# Side-chain changes in a minibinder against a RelE/ParE family toxin

The target was a type II toxin-antitoxin system RelE/ParE family toxin from Betaproteobacteria.

Target sequence: MLARLIYAAQALADLERLTDFLVDTEPAAALGTVELIEEAVAILQNHPLIGRPAEHGLRELVISRGRTGYVALYAFEEAQDCVLILAIRHQREAGYGASGYGV

Starting binder sequence: SKEDDIIIEGLLEIAKRVARRVESIPLELVKKYLRTAIRVGIRDRKNPLIAKMVPVLERILAAAESGKYTKKELKKIVEEGVEELEKEEKEAQ

This is the structural model for those sequences.
């Protein structure tokens, strides 16, 4: 049985920000980035513990394609069988958006 | 051109991904897939095939935005759109 996958509002906003960055200058990469991130995050539904531990019981999923990389901050709520995607950043960003979850 | 072929393949793959995932992900993410695809398509619509693909993607997005459809119904709409895109690609060679 697959865990439920939920994107928090911040994670959706992060995805918008990350892909908007690419549309005008690297359009094939913009298409690929949406797919890359969703594909990687979907793996957590079967394998929620593959991300590395982070602060406060959270986890990070490292998502890479060549020189491009992203990190998704998530929680696995075992009792509810739920993966909650909290924030997404580029690997070279200093932290997550407005949420205050820093690198 | 080679770049155009990559974009065409990417637009089709986005639509196929949406069809596979629409029942499993939030509707806002479905809309995000489609908005990104449409923005890319509009940028490159000098290519005749890409120009024909954009209206199909726009119709799917409008359906998703309408609030009128269950996810199962939306999946069928997306699948029909994928068939239209595949037909356009085949006719263009």
């Amino acid at each position: 049985m697959l865990a439920r996958l939920i994107y928090a509002a911040q994670a959706l906003a992060d995805l918008e920000r990350l892909t908007d960055f690419l549309v005008d200058t690297e359009p094939a990469a913009a298409l690929g980035t949406v797919e890359l991130i969703e594909e990687a995050v979907a793996i957590l539904q079967n394998h929620p513990l593959i991300g590395r531990p982070a602060e406060h019981g959270l986890r990070e999923l490292v998502i890479s394609r060549g020189r491009t990389g992203y990190v998704a901050l998530y929680a696995f709520e075992e009792a509810q069988d739920c993966v909650l995607i909290l924030a997404i950043r580029h690997q070279r960003e200093a932290g997550y958006g407005a949420s205050g979850y820093g690198v | 051109s080679k770049e155009d072929d990559i974009i065409i393949e990417g637009l089709l793959e986005i639509a196929k991904r949406v069809a596979r995932r629409v029942e499993s992900i939030p509707l806002e993410l479905v809309k995000k897939y489609l908005r990104t695809a449409i923005r890319v398509g509009i940028r490159d619509r000098k290519n005749p095939l890409i120009a024909k693909m954009v209206p199909v993607l726009e119709r799917i997005l409008a359906a998703a935005e309408s609030g009128k459809y269950t996810k199962k119904e939306l999946k069928k709409i997306v699948e029909e759109g994928v068939e239209e895109l595949e037909k356009e690609e085949k006719e263009a060679q």

All structures and binding outcomes came from computational prediction, and none was measured.

## The first helix, the loop and neighbouring contacts

Trial 1 made the change R21Y in the starting design, the initial template. In the binder's first helix, R21 had formed a salt bridge with target E38 and a hydrogen bond to target Q45. Against the template, the variant lost heavily on predicted affinity. It could not be placed reliably on the target, so the loss of charge pairing was only a plausible cause.

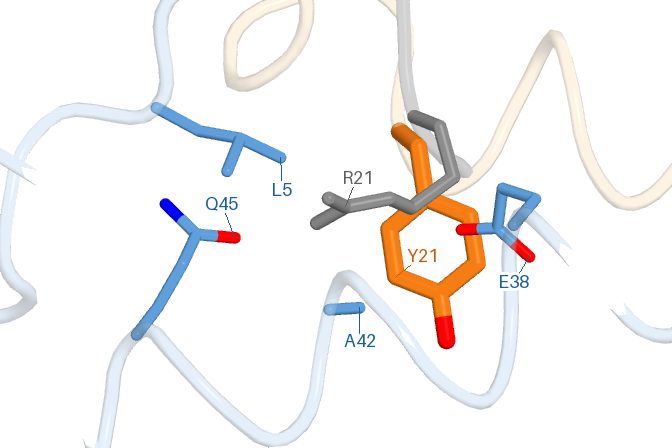
R21Y near target E38 and Q45, with the old side chain in gray, the new one in orange and target residues in blue. In every panel, a dashed line is a polar contact in that particular model; the text follows the consensus of the predictions, so the two can differ.

Trial 2 introduced P26F in the binder's loop, where the proline had rested against target Y7. The variant was predicted to be strongly affinity-lowering. No dependable bound structure emerged. Phenylalanine may have been too bulky, or the loop may have needed the rigidity of proline.

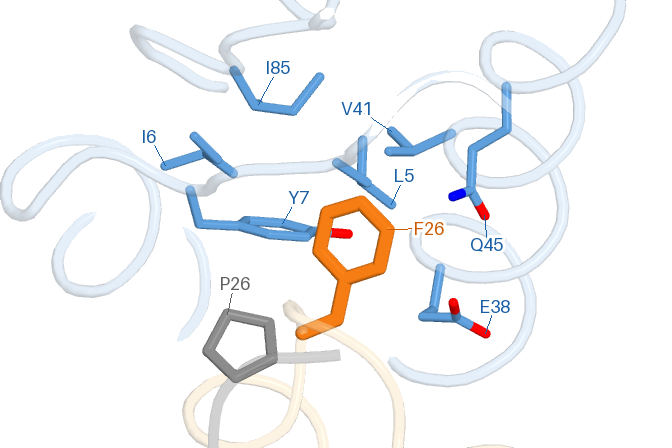
P26F superimposed on the template's pose, near target L5, I6 and Y7.

Trial 3 combined R17Y/L29I/K32Y/V40I across the first and second helices. Binder R17 had paired with target E38, and binder K32 with target E16 and D20. Binder L29 had touched target Y7, and binder V40 had met target V23, P27 and L31. This binder was expected to bind far less avidly than the template. Its pose was uncertain and no single change could be blamed, although removing positive charges opposite an acidic surface may have contributed.

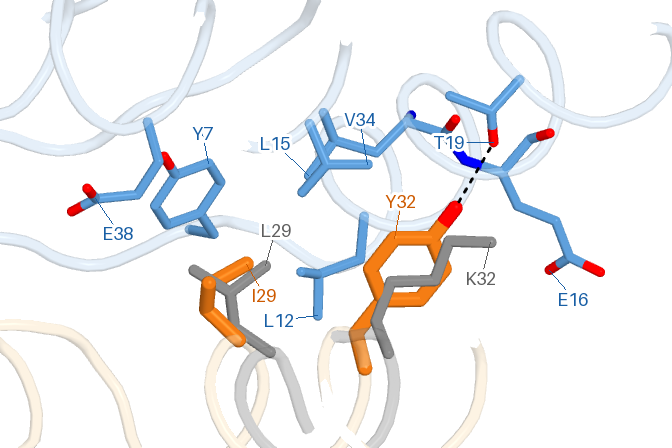
K32Y and L29I with target Y7, L12, L15, E16 and V34.

## The second helix

Trial 4 placed V40P in the second helix, replacing the valine that lay against target V23, P27 and L31. The change was computed to leave the binder much less able to bind. The model gave no trustworthy complex. Proline lacks a backbone amide hydrogen and probably disturbed the helix at this nonpolar patch.

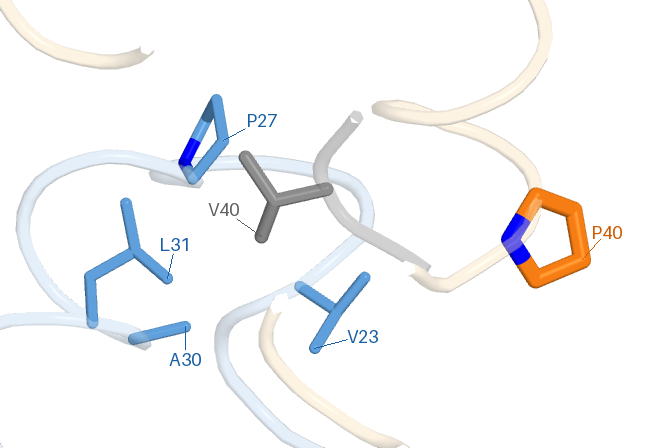
V40P superimposed on the template's pose, with target V23, P27, A30 and L31.

Trial 5 tested R39K at the adjacent position, where arginine had formed a salt bridge with target D20 and touched target V23. The predicted verdict was greatly improved binding, and the variant became the template. Lysine kept those contacts and also paired with target E16. Elsewhere, binder R17, I25 and K32 gained packing against target E35, E38 and V34, respectively, while binder R21 lost its hydrogen bond. The smaller charged group of lysine may have fitted better between the target's carboxylates.

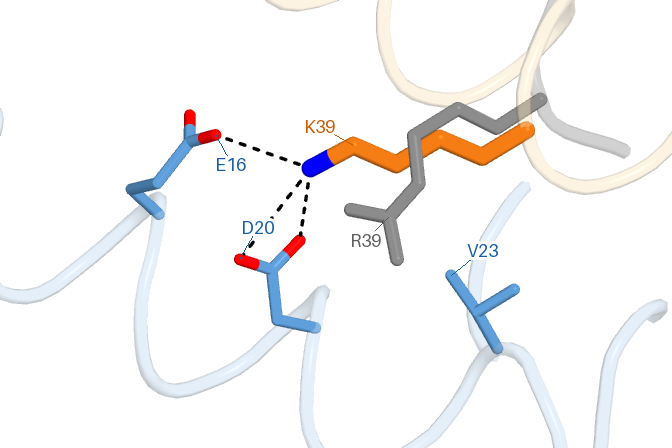
R39K with target E16, D20 and V23.

Trial 6 made T36Y in the same helix, where threonine had sat against target A30, L31 and V34. The variant was expected to bind much more weakly than the template. Its placement was unresolved, but an aromatic ring probably needed more room than this close approach allowed.

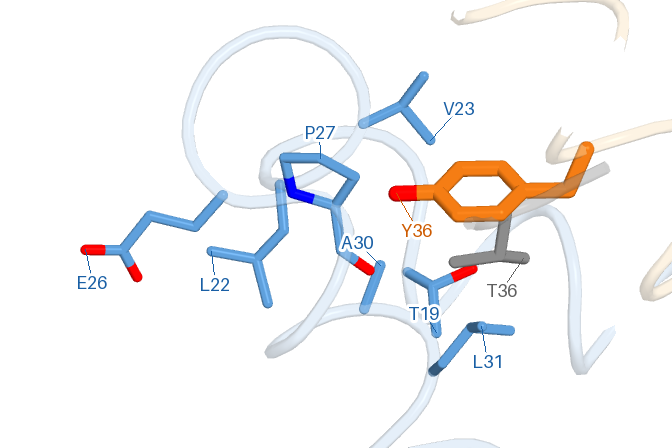
T36Y amid target T19, V23, A30 and L31.

Trial 7 combined E13D/E28K/K32Y/K39R. Binder E13, in the first helix, had made no stable contact, and binder E28 had touched target L12. Binder K32 had met target L15, E16, T19 and V34, while binder K39 had bridged target E16 and D20. Against the template, the variant lost by a wide margin on modelled affinity.

Binder D13 lay near the like-charged target E35, and binder K28 still touched target L12. Binder Y32 hydrogen-bonded to target T19 and the L15 backbone, but neither it nor binder R39 formed a salt bridge with target E16. Reversing the change from trial 5 was a likely contributor, though the other changes may have added to the loss.

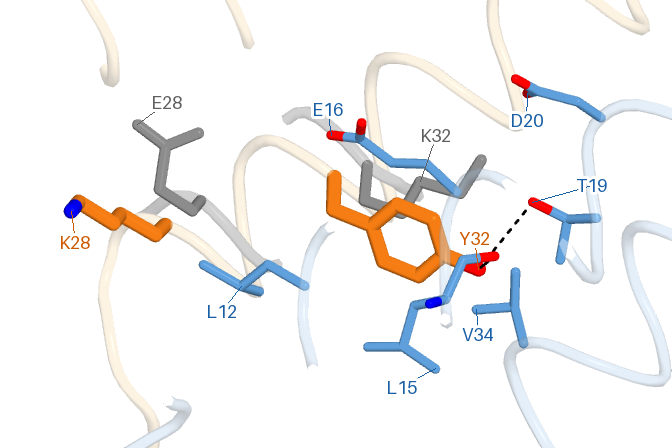
K32Y and E28K with target L12, L15, E16 and T19.

## The acidic patch and the surface around target P27

Trial 8 introduced R17S in the first helix, where arginine had lain along target E35 and formed salt bridges with target E38 and E39. The variant was predicted to be affinity-lowering. Serine only grazed target E35, and binder K32 exchanged its contacts with target L15 and T19 for target L12. A short, neutral side chain apparently could not replace a long cation at this acidic patch.

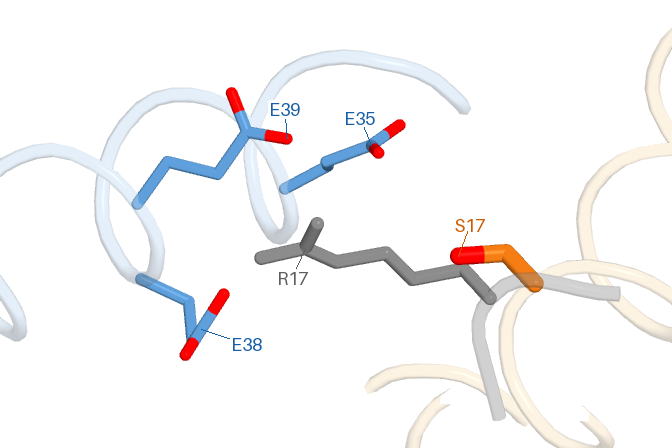
R17S opposite target E35, E38 and E39.

Trial 9 combined L11M/I14E/R21K/D44F. In the first helix, binder L11 and I14 had contacted target L31, and binder R21 had paired with target E38. In the second, binder D44 had scarcely reached target P27. This binder was expected to bind more avidly than the template, and all four changes were carried forward.

Binder M11 and E14 stayed against target L31, binder K21 paired with target E38 and E39, and binder F44 packed against target P27. Binder R17 traded its salt bridge with target E38 for one with E35, while binder Y33 and T36 lost some packing. Broader charge pairing and an aromatic ring against proline were both plausible benefits, but neither was isolated.

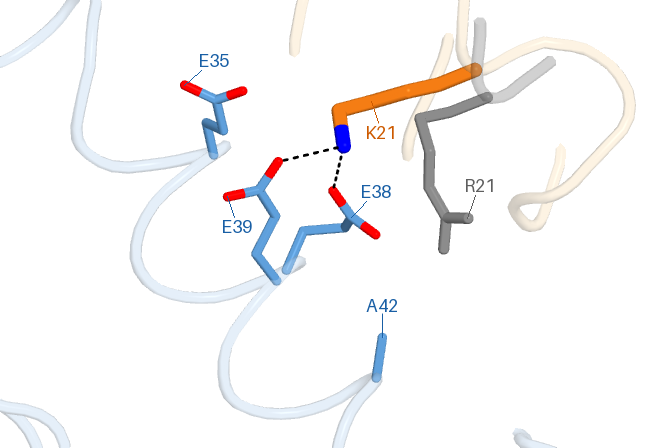
R21K with target E35, E38 and E39.

Trial 10 made K21D/P26M/T36W/F44I. Binder K21 had bridged target E38 and E39, and binder P26 had brushed target Y7. Binder T36 and F44 had rested on target A30 and P27, respectively. The changes were predicted to leave the binder far less able to bind, and no reliable complex was obtained. Aspartate facing glutamates and tryptophan in a confined space were reasonable suspects, though their effects could not be separated.

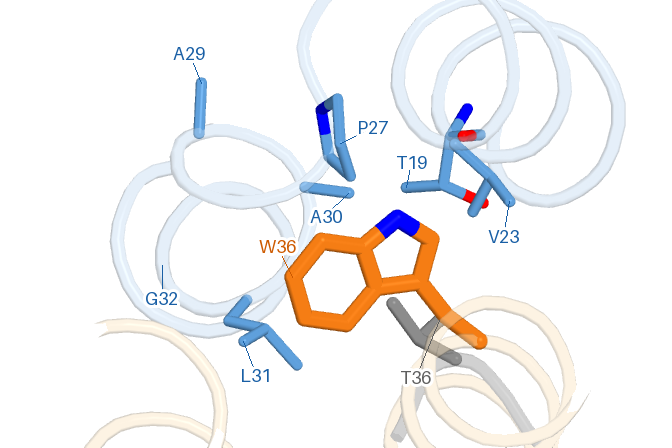
T36W superimposed on the template's pose, near target V23, P27, A30 and L31.

Trial 11 tested I7L early in the first helix, where isoleucine had touched target P27 and A28. The computed verdict was essentially unchanged binding, and the template was retained. Leucine made the same contacts, and binder R43 gained packing against target D24. Either aliphatic shape seemed adequate here.

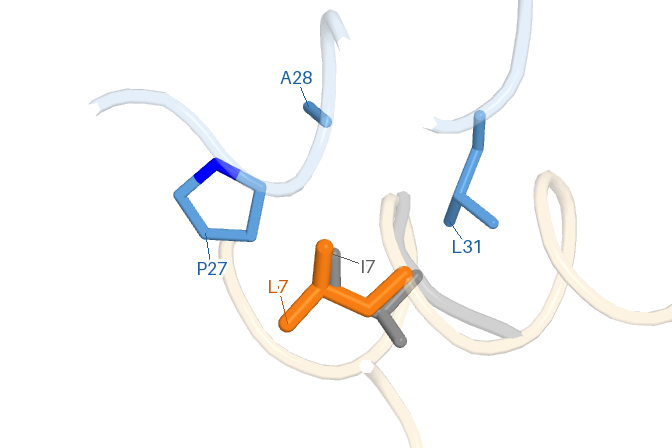
I7L beside target P27, A28 and L31.

## The surface around target V34 and L31

Trial 12 introduced Y33Q in the second helix. The tyrosine had lain against target V34 and E35 and hydrogen-bonded to target E38. The variant was expected to bind about as tightly as the template and was not adopted. Glutamine kept only the contact with target V34, while binder K32 left target T19 and V34 and reached L12. The ring and its hydrogen bond therefore appeared dispensable.

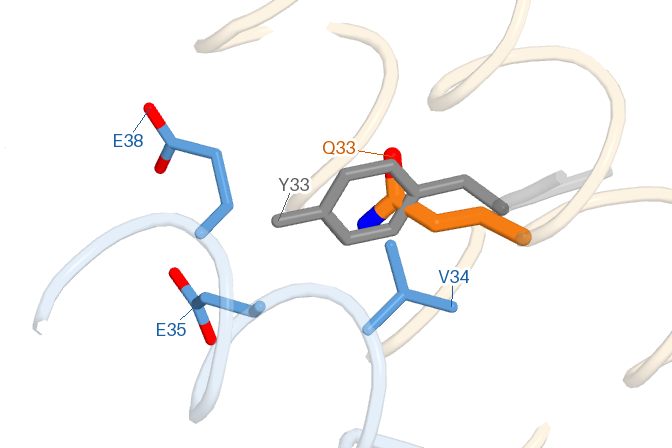
Y33Q with target V34, E35 and E38.

Trial 13 made K32I one residue away. The lysine had formed a salt bridge with target E16, hydrogen-bonded to target T19 and touched target L15 and V34. Against the template, the variant won on predicted affinity and replaced it. Isoleucine gave up the polar contacts and packed against target L12, L15 and V34, and binder L29 also reached target L12. A branched aliphatic side chain probably suited this nonpolar cluster better than a partly buried charge. Tyrosine had been tried here only alongside other changes, so its own effect remained unknown.

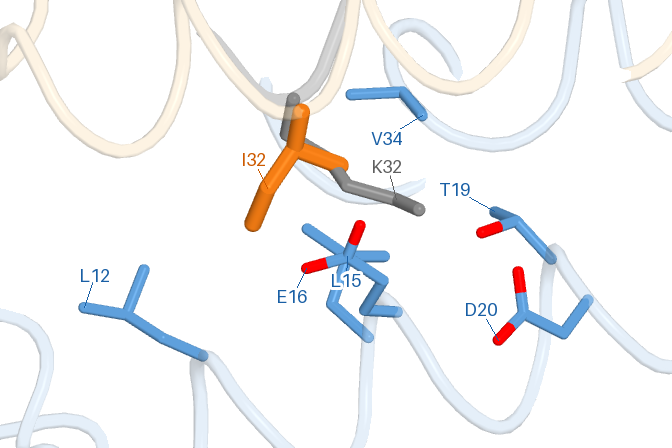
K32I with target L12, L15, E16, T19 and V34.

Trial 14 combined M11V/E14Y/K21N/Y33W. Binder M11 and E14 had touched target L31, and binder K21 had paired with target E35, E38 and E39. Binder Y33 had met target V34, E35 and E38. The variant was predicted to be affinity-lowering.

Binder V11 remained on target L31, and binder Y14 lay against target E35. Binder W33 touched target V34 and hydrogen-bonded to the target's L31 backbone. Binder N21 found no stable partner, although binder R17 gained a salt bridge with target E38. The missing lysine may have mattered, as may the packing lost by binder L29 and I32 against target L12 and V34, respectively.

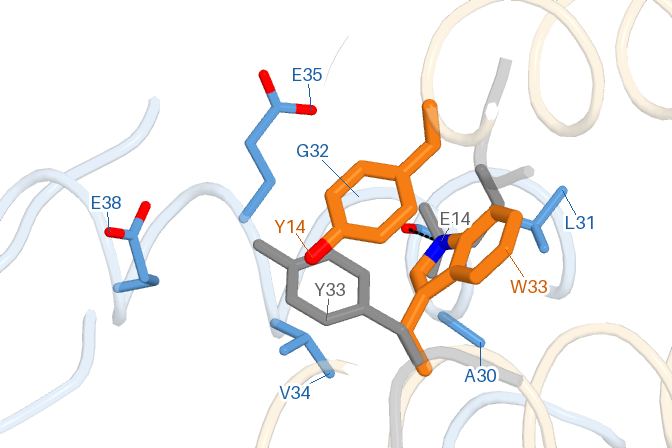
Y33W and E14Y with target L31, V34, E35 and E38.

Trial 15 tested M11V alone, replacing the first-helix methionine that rested on target L31. This binder was expected to bind about as avidly as the template, which was kept. Valine preserved the contact, suggesting that the loss in trial 14 had depended on the other changes.

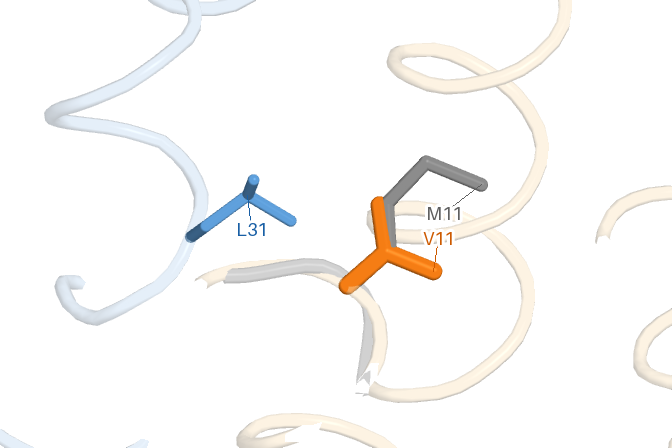
M11V beside target L31.

Trial 16 applied I7L to the current template, in which the isoleucine still touched target P27 and A28. The change was predicted to leave the binder roughly as able to bind and was not retained. Leucine again made the same contacts, consistent with a tolerant nonpolar site.

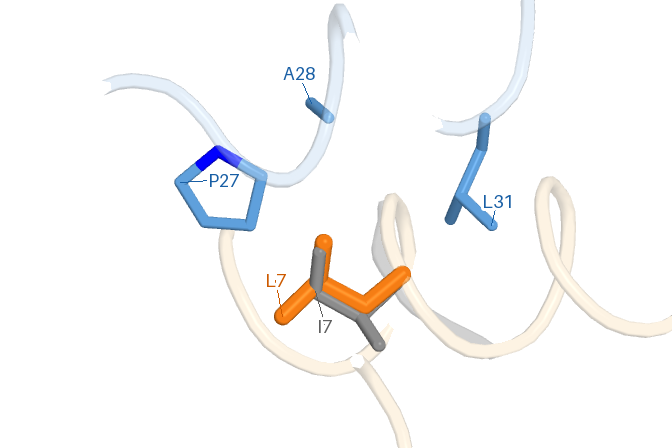
I7L with target P27, A28 and L31.

## The whole interface

The best design came from trial 13 and carried L11M/I14E/R21K/K32I/R39K/D44F. It was predicted to bind far better than the starting design, and its interface was modelled with confidence.

Final binder sequence: SKEDDIIIEGMLEEAKRVARKVESIPLELVKIYLRTAIKVGIRFRKNPLIAKMVPVLERILAAAESGKYTKKELKKIVEEGVEELEKEEKEAQ

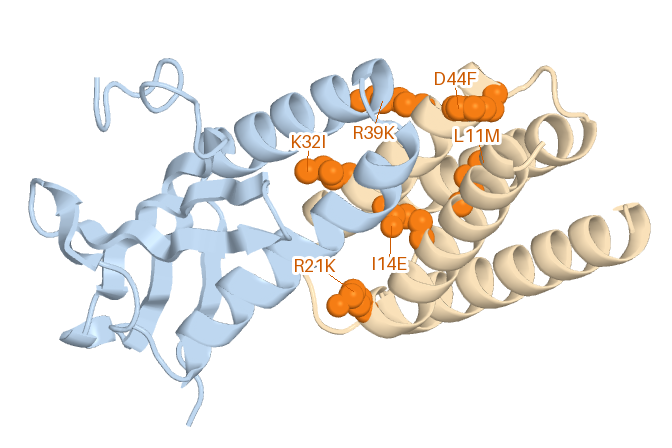
The final complex, with the target in pale blue, the binder in pale orange and side chains that differ from the start as orange spheres.

The predictions favored long, positively charged side chains opposite the target's acidic patches. Binder R17 and K21 served the patch at target E35, E38 and E39, while binder K39 suited target E16 and D20 much better than arginine did. They also favored nonpolar packing, with binder I32 against target L12, L15 and V34, and binder V40 against target V23, P27 and L31. Binder F44 covered target P27 as well, but like K21 it was introduced only as part of a group.

Binder positions 7 and 11 tolerated the aliphatic alternatives tried, and position 33 accepted glutamine. The predictions disfavored large aromatic residues in place of binder P26 or T36, proline at helical position 40, and loss of the positive charge at binder position 17 or 21.